Fitting a minibinder to a CMD domain protein

The site on this CMD domain protein from Alphaproteobacteria poses a problem of mixed chemistry. Its helices display aliphatic and aromatic side chains interspersed with charged ones, so a partner must cover greasy surface without stripping water from charges it cannot pair. Here a 64-residue minibinder is edited against that site. All structures, and all verdicts on whether an edit strengthens, weakens or maintains binding, come from computation rather than measurement.

The target sequence: MDIVDTTTLKAAGIDDYLSVNSFLQKRENIFNLTQKAQEAVLCPKEYGAYNHELRHAIAARICLLNDDQIAADHYSFNAGIYRDLMDPGNTGHDFDLGHVLNFIDKVATRPRDVTEEDIKTLQKAGVKDPDIVRLAELNSFMAYQIRLIAGLRLLKGFES

The starting binder: MDKRRKLKKLKEGIEDGDEFLERVARILPKRRDDGSDDPDFVKPFIEIIKEIFDETDDELDEPE

This is the structural model for those sequences.
């Protein structure tokens, strides 16, 4: 895959190979590894309780919670019937996902406040431990990718 | 907001995510339903992202 086709570079507005400066070209592995991690958290073969479309809706939601409309739109394209869950105002009750989205939102905006009680709340709602880990990994990957994109936008703003 | 402050907030967010994953790992052992270990795709990429942020910080470290 050409690195300019990765989600990260597209969202950063780096859509032309000539726009990738020599610093970023020497670190192509970052963008390939990021895309690989993205596929692992959004499109896993063994998706457990949360299918690929729901994961994309959640990814878009996390993007909006972090004020990244470009990345949110990118992920919403594959959200299927779950697309409206990208709206942070949507509680997810129609899908019985209120507890999941409460956890997602808290991690996305206040990760330092997450405690064992948040994990217990999910467990009491019937979420299995492997699925809790999957939600945590999705949230953490999105937090990293969103900040990588923002950092790239800062770098792109430096002209020679 | 100046670029130094924005970069500092981005670096703090990266550290917060790293600490969050460490807390989850202590509470819930990483294990798939079939007993296999989870793929560790996120950890190596964290270190590489920090390099990008260090390089960006170096570019902002100009004489005042």
């Amino acid at each position: 895959m050409d690195i300019v086709d990765t989600t990260t570079l597209k969202a950063a507005g780096i859509d032309d190979y000539l726009s990738v400066n020599s610093f970023l070209q020497k670190r192509e592995n970052i963008f390939n590894l990021t895309q690989k991690a993205q596929e692992a958290v959004l499109c896993p073969k063994e998706y457990g309780a949360y299918n690929h479309e729901l994961r994309h809706a959640i990814a878009a939601r996390i993007c909006l919670l972090n004020d990244d409309q470009i990345a949110a739109d990118h992920y919403s394209f594959n959200a299927g019937i779950y697309r409206d869950l990208m709206d942070p105002g949507n509680t997810g009750h129609d899908f019985d996902l209120g507890h999941v989205l409460n956890f997602i939102d808290k991690v996305a905006t206040r990760p330092r406040d997450v405690t064992e009680e948040d994990i217990k709340t999910l467990q009491k709602a019937g979420v299995k431990d492997p699925d809790i880990v999957r939600l945590a990994e999705l949230n953490s990957f999105m937090a990293y990718q969103i900040r990588l994109i923002a950092g790239l936008r800062l770098l792109k703003g430096f002209e020679s | 907001m100046d670029k130094r402050r924005k970069l500092k907030k981005l670096k703090e967010g990266i550290e917060d995510g790293d600490e969050f994953l460490e807390r989850v790992a202590r509470i819930l052992p990483k294990r798939r339903d079939d007993g296999s270990d989870d793929p560790d795709f996120v950890k190596p990429f964290i270190e590489i992202i920090k390099e990008i942020f260090d390089e960006t910080d170096d570019e902002l470290d100009e004489p005042e």

The binder has two helices joined by a loop. Helix 1 runs from target L154 past S140 to I119, while helix 2 lies against target F141, Y144, I30 and F23. Each mutant is made from the best design so far and compared with it.

The first mutant, L21W/I52S, comes out behind the starting design in the prediction. Originally, L21 in binder helix 1 rests on target S140, and I52 in helix 2 on target F23 and I30. The mutant cannot be placed reliably, so crowding by tryptophan and loss of nonpolar contact with serine are only possible explanations.

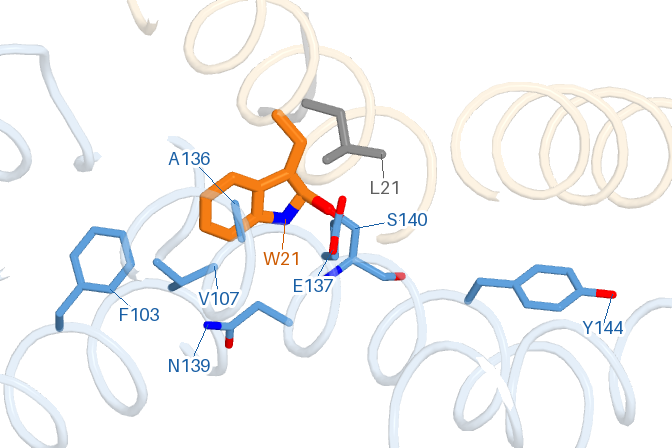
Binder edit L21W near target A136, E137 and S140, with the old side chain gray, the new one orange and target residues blue. Throughout, dashed lines are the polar contacts of just the one model drawn; the description keeps to bonds found in a majority of the models.

I49M/E59F, in helix 2, is computed to be favorable. Both old side chains only graze the target. In a shifted pose, methionine reaches target F141 and Y144, and phenylalanine settles among target F23, L24, R27, I30, F31, L148, L152 and L155. Burying a ring in this largely hydrophobic pocket plausibly helps, although the edits are not tested apart. Both are carried forward.

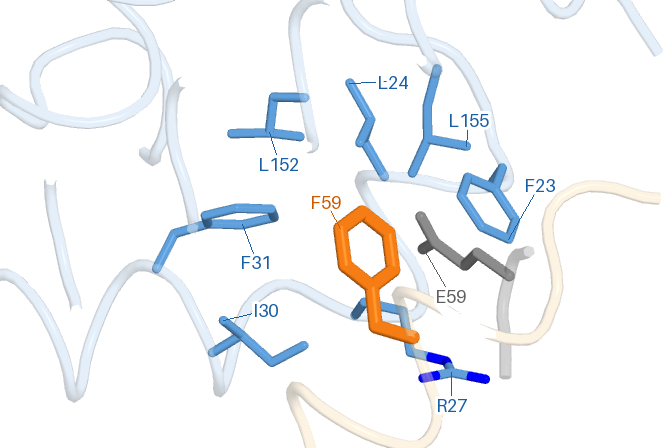
E59F among target F23, I30, F31, L152 and L155, with the old binder laid onto the new pose.

R31I/M49Y/I52W/P63T is expected to be a weaker binder. Binder I31 gains target P130 and binder T63 remains marginal, but Y49 lacks methionine's contact with target F141, and W52 trades target L33 and Y144 for I30 and L148. The pose moves and binder F45 loses target V41 and E137, suggesting that the larger rings displace helix 2.

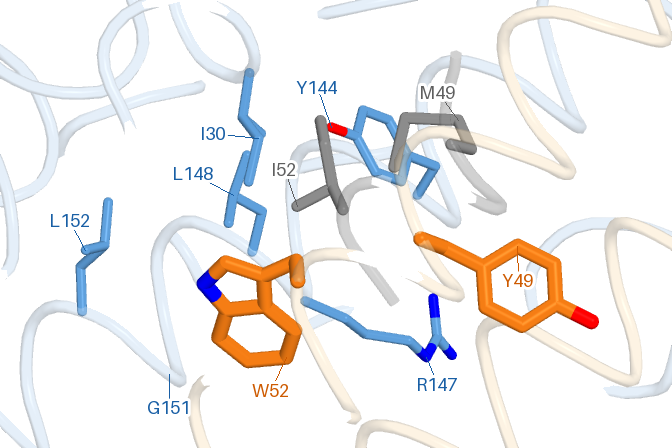
I52W and M49Y near target I30, Y144 and L148, with the old binder laid onto the new pose.

D40E/F45I comes out about level in the prediction and is not kept. Binder loop position 40 makes no lasting target contact as either acid. At position 45, isoleucine retains target V41 and E137 and exchanges A37 and F141 for A40, so an aromatic ring appears dispensable there.

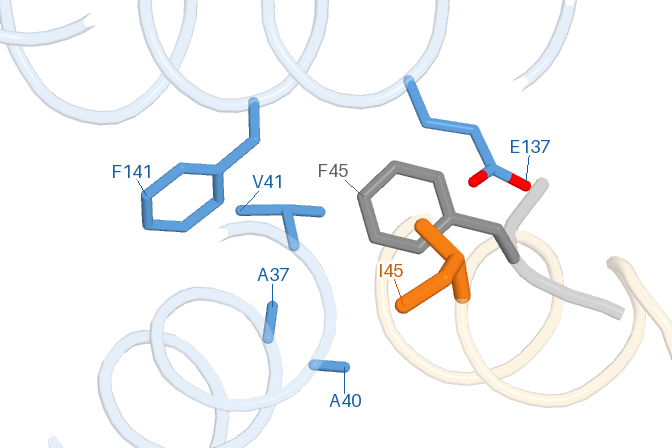
F45I beside target A37, A40, V41, E137 and F141.

R23E/E51L/I52F/F53Y is disfavored by the calculation. Binder R23, in helix 1, donates a hydrogen bond to the backbone of target P111, which a carboxylate cannot replace. Binder L51 and F52 both meet target I30 instead of L33 as the pose shifts, while binder positions 53 and 56 lose their hold on target Y144. Either helix could account for the decline.

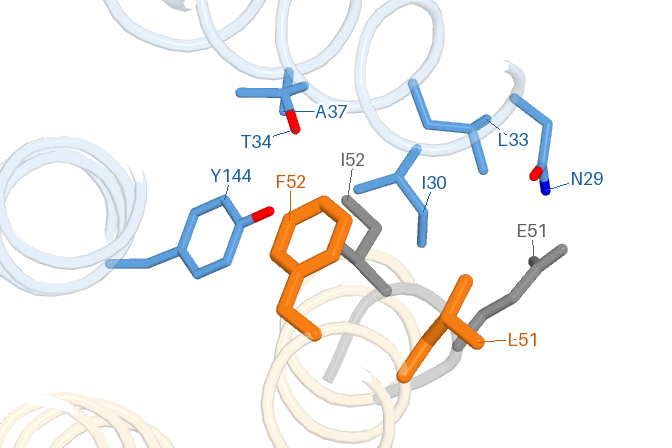
I52F and E51L near target I30, L33 and Y144.

G13Q/D16Y falls far behind in the prediction, with no dependable pose. In helix 1, D16 forms a salt bridge with target R112 that neutral tyrosine cannot reproduce. Binder G13 skims target A143 and R147, where glutamine may lack room.

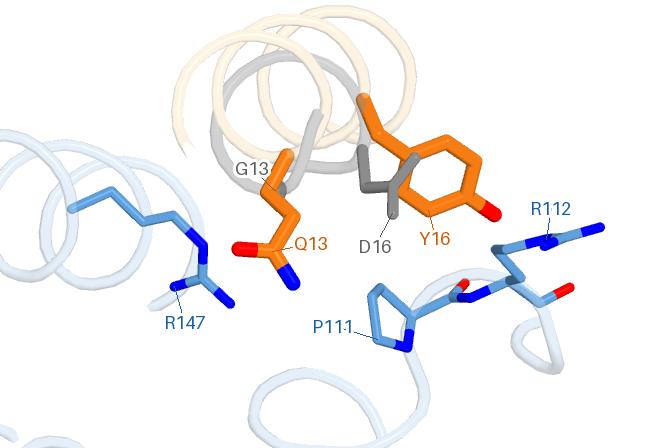
D16Y and G13Q with target P111, R112 and R147.

For R23D/F41I, the computed effect is unfavorable. Binder loop residue 41 only brushes target E137 before and after, whereas position 23 again loses its hydrogen bond to target P111. That loss is the likelier cause, consistent with the earlier glutamate.

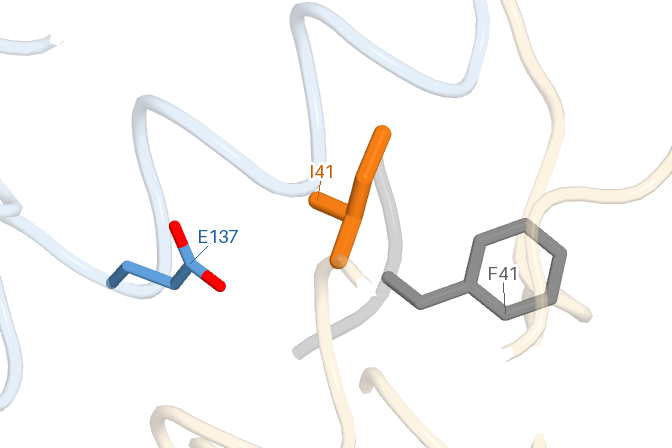
F41I near target E137, with the old binder laid onto the new pose.

The calculation disfavors K3R/F45Y/F59Y/E62Q. Binder R3 keeps lysine's contacts with target L154 and F158, but Y45 merely skims target A37, Y59 leaves the hydrophobic pocket, and Q62 gives up target F23 and a salt bridge with target R27. The cost of burying a hydroxyl may drive the tyrosines out, though no edit can be blamed alone.

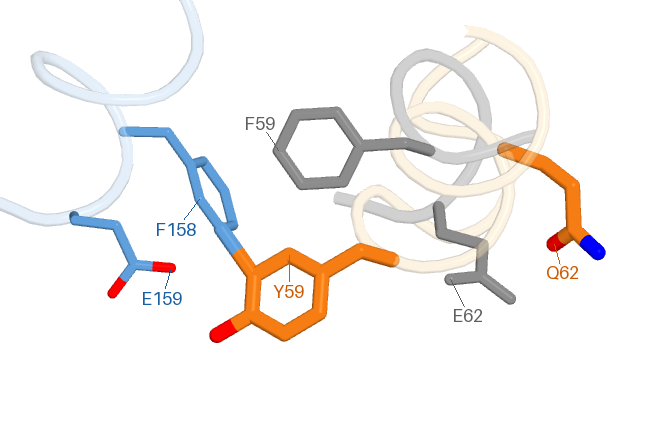
F59Y and E62Q with target F158 and E159, with the old binder laid onto the new pose.

G17N/P39I leaves predicted binding about unchanged and is set aside. In helix 1, the backbone of G17 already hydrogen-bonds to target S140. Asparagine bonds to both the backbone and side chain of that serine and touches target A143, while binder position 39 stays free. Losses elsewhere may offset this: binder L21 leaves target E137, and binder D58 gives up a salt bridge with target R27.

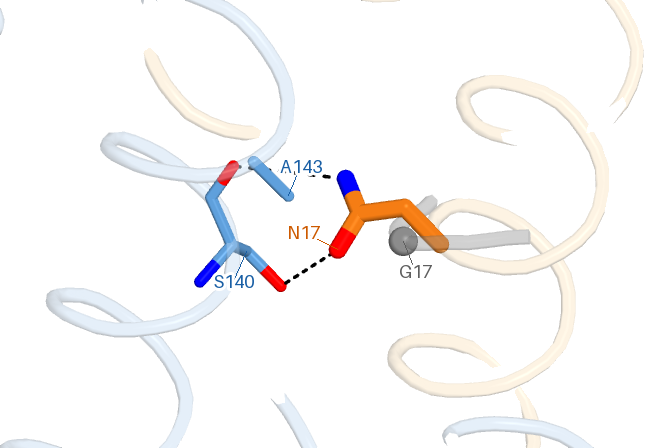
G17N beside target S140 and A143.

K3I/I27R/P29H/F45V is expected to be a far weaker binder. Beforehand, binder K3 hydrogen-bonds to the backbone of target L154, I27 leans on target E116 and I119, P29 is free in the loop, and F45 covers target A37, V41, E137 and F141. A charge beside target I119 or a shorter side chain at binder position 45 could hurt, but without a trustworthy pose the cause stays open.

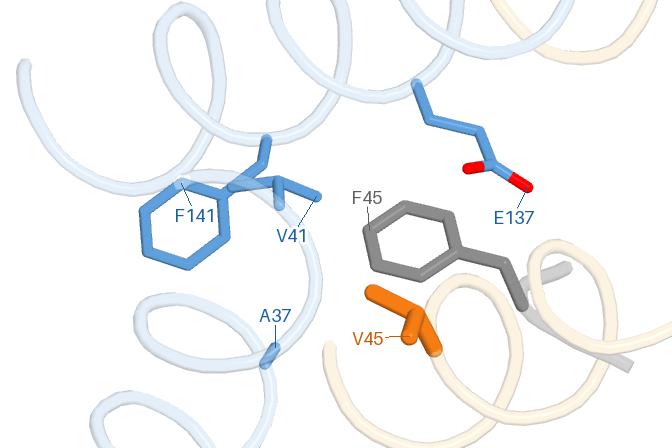
F45V near target A37, V41, E137 and F141, with the mutant laid onto the earlier design's pose.

D16G/L28M/D40E/E64R is computed to be strongly unfavorable, and its placement is uncertain. Binder D40 and E64 have no lasting contacts to lose, whereas L28, in the loop, nestles against target I119, D129 and I132. Glycine at binder position 16 removes the partner of target R112 and may loosen helix 1. Both mutants lacking D16 fare very poorly, which points to the salt bridge without isolating it.

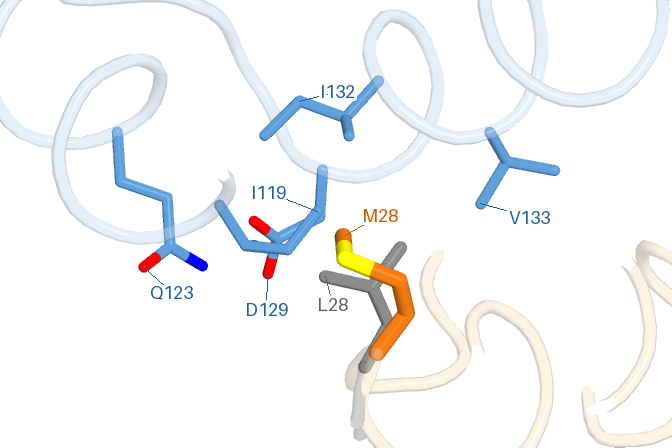
L28M near target I119, D129, I132 and V133.

K3R/D38Q/V42G/L60F comes out ahead in the prediction. Binder R3 lies against target L154 without lysine's hydrogen bond. In the loop, the formerly free position 38 just reaches target A40, and G42 gives up target V133. In helix 2, F60 meets target R147 and L148, where leucine met G151, and elsewhere binder F41 gains target K36. The broader ring or a more pliable loop may be responsible. All four edits are kept.

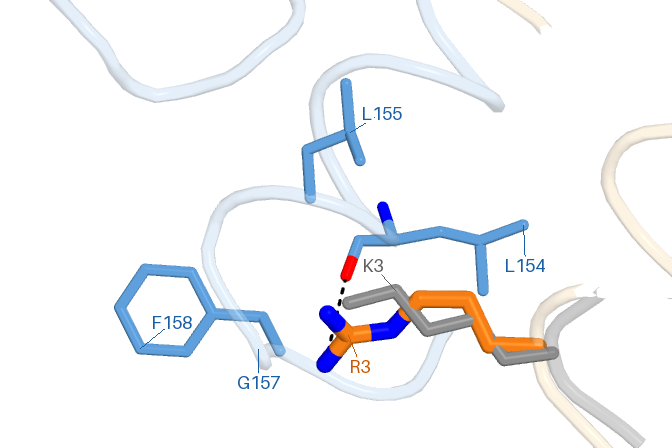
K3R near target L154, L155 and F158.

I52L/P63N is favored by the calculation and becomes the best design so far. Binder L52 keeps target L33 and Y144 and adds T34, while N63 rests on target F23 and L155, where proline only grazed L155. Binder T56 also regains a hydrogen bond to target Y144. Leucine's branching may fit better, and removing proline may steady the end of helix 2.

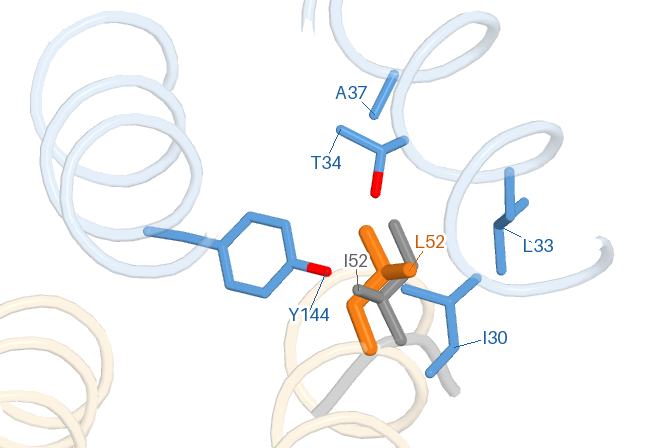
I52L beside target L33, T34 and Y144.

Weaker binding is predicted for L7Q/I48Y. In helix 2, Y48 keeps isoleucine's contact with target L33, hydrogen-bonds to its backbone and adds target A37. In helix 1, however, Q7 largely loses leucine's hold on target L154, and binder E55 and F60 lose target I30 and L148, respectively. These losses may outweigh the new bond.

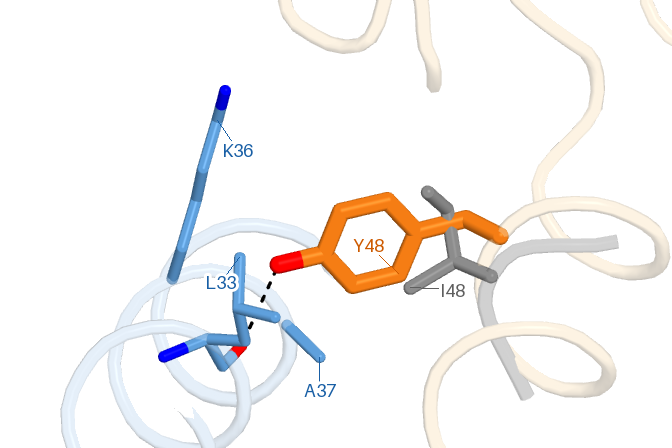
I48Y near target L33, K36 and A37.

F41K/I46L is computed to be roughly neutral and is not retained. Binder K41 gives up the ring's contacts with target K36, A37 and A40, while position 46 stays clear of the target either way. That patch of loop packing apparently contributes little.

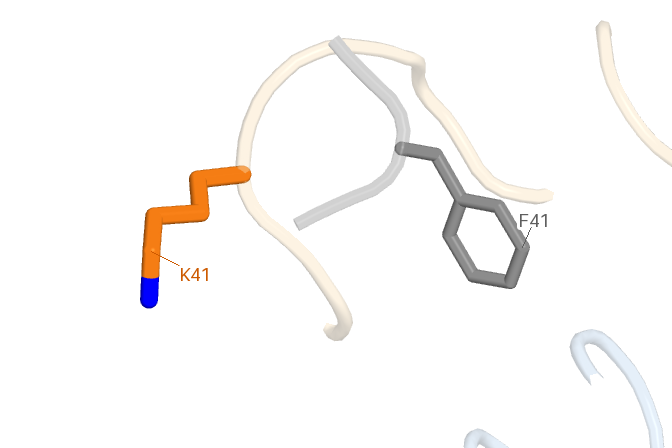
F41K, with the old binder laid onto the new pose and no target residue close enough to draw.

L21F/V24I comes out behind in the prediction. Binder F21 touches target A136, E137 and S140 as leucine does, and I24 adds target I119 to valine's contact with A136. Yet binder G17 loses its backbone hydrogen bond to target S140, suggesting that the added bulk nudges helix 1 out of place.

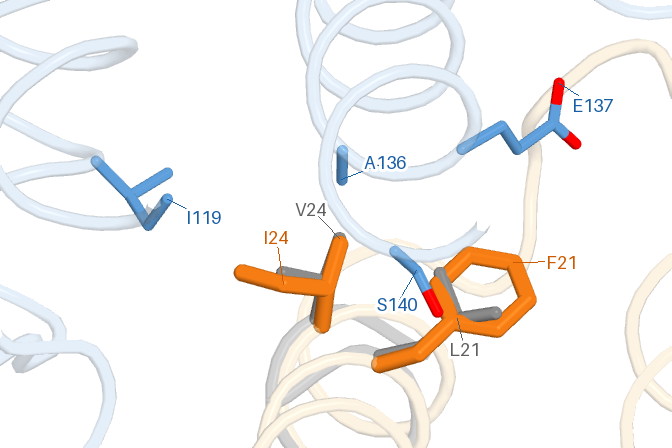
L21F and V24I against target I119, A136, E137 and S140.

The best design overall is K3R/D38Q/V42G/I49M/I52L/E59F/L60F/P63N. It comes out far ahead of the start in the prediction, with a confidently modelled interface.

Its sequence: MDRRRKLKKLKEGIEDGDEFLERVARILPKRRDDGSDQPDFGKPFIEIMKELFDETDDFFDENE

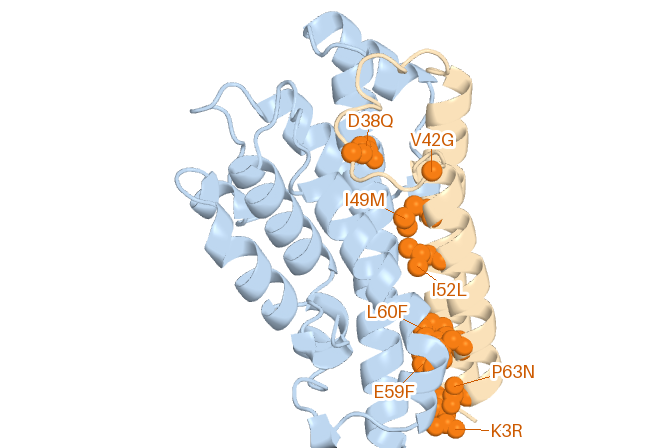
The final complex, with the target pale blue, the binder pale orange and side chains that differ from the start as orange spheres.

Against this target, the predictions favor a helix 2 with well-fitted nonpolar side chains: phenylalanine at 59 in the pocket lined by target F23, I30, F31, L152 and L155, another at 60 over target L148 and G151, and methionine at 49 and leucine at 52 around target Y144. Binder position 45 accepts phenylalanine or isoleucine. Along helix 1 and just beyond, the favored design keeps L7 on target L154, the unedited F20 among target F103, V107, V114 and A136, and I27 and L28 on target I119.

The predictions also favor matched polar partners: binder D16 for target R112, binder R23 for the backbone of target P111, and the backbone of binder G17 for target S140. They disfavor losing the acid at binder position 16, placing one at 23, large rings at 21 or 52, and tyrosine at 59. Because every mutant combines edits, each of these preferences remains an inference.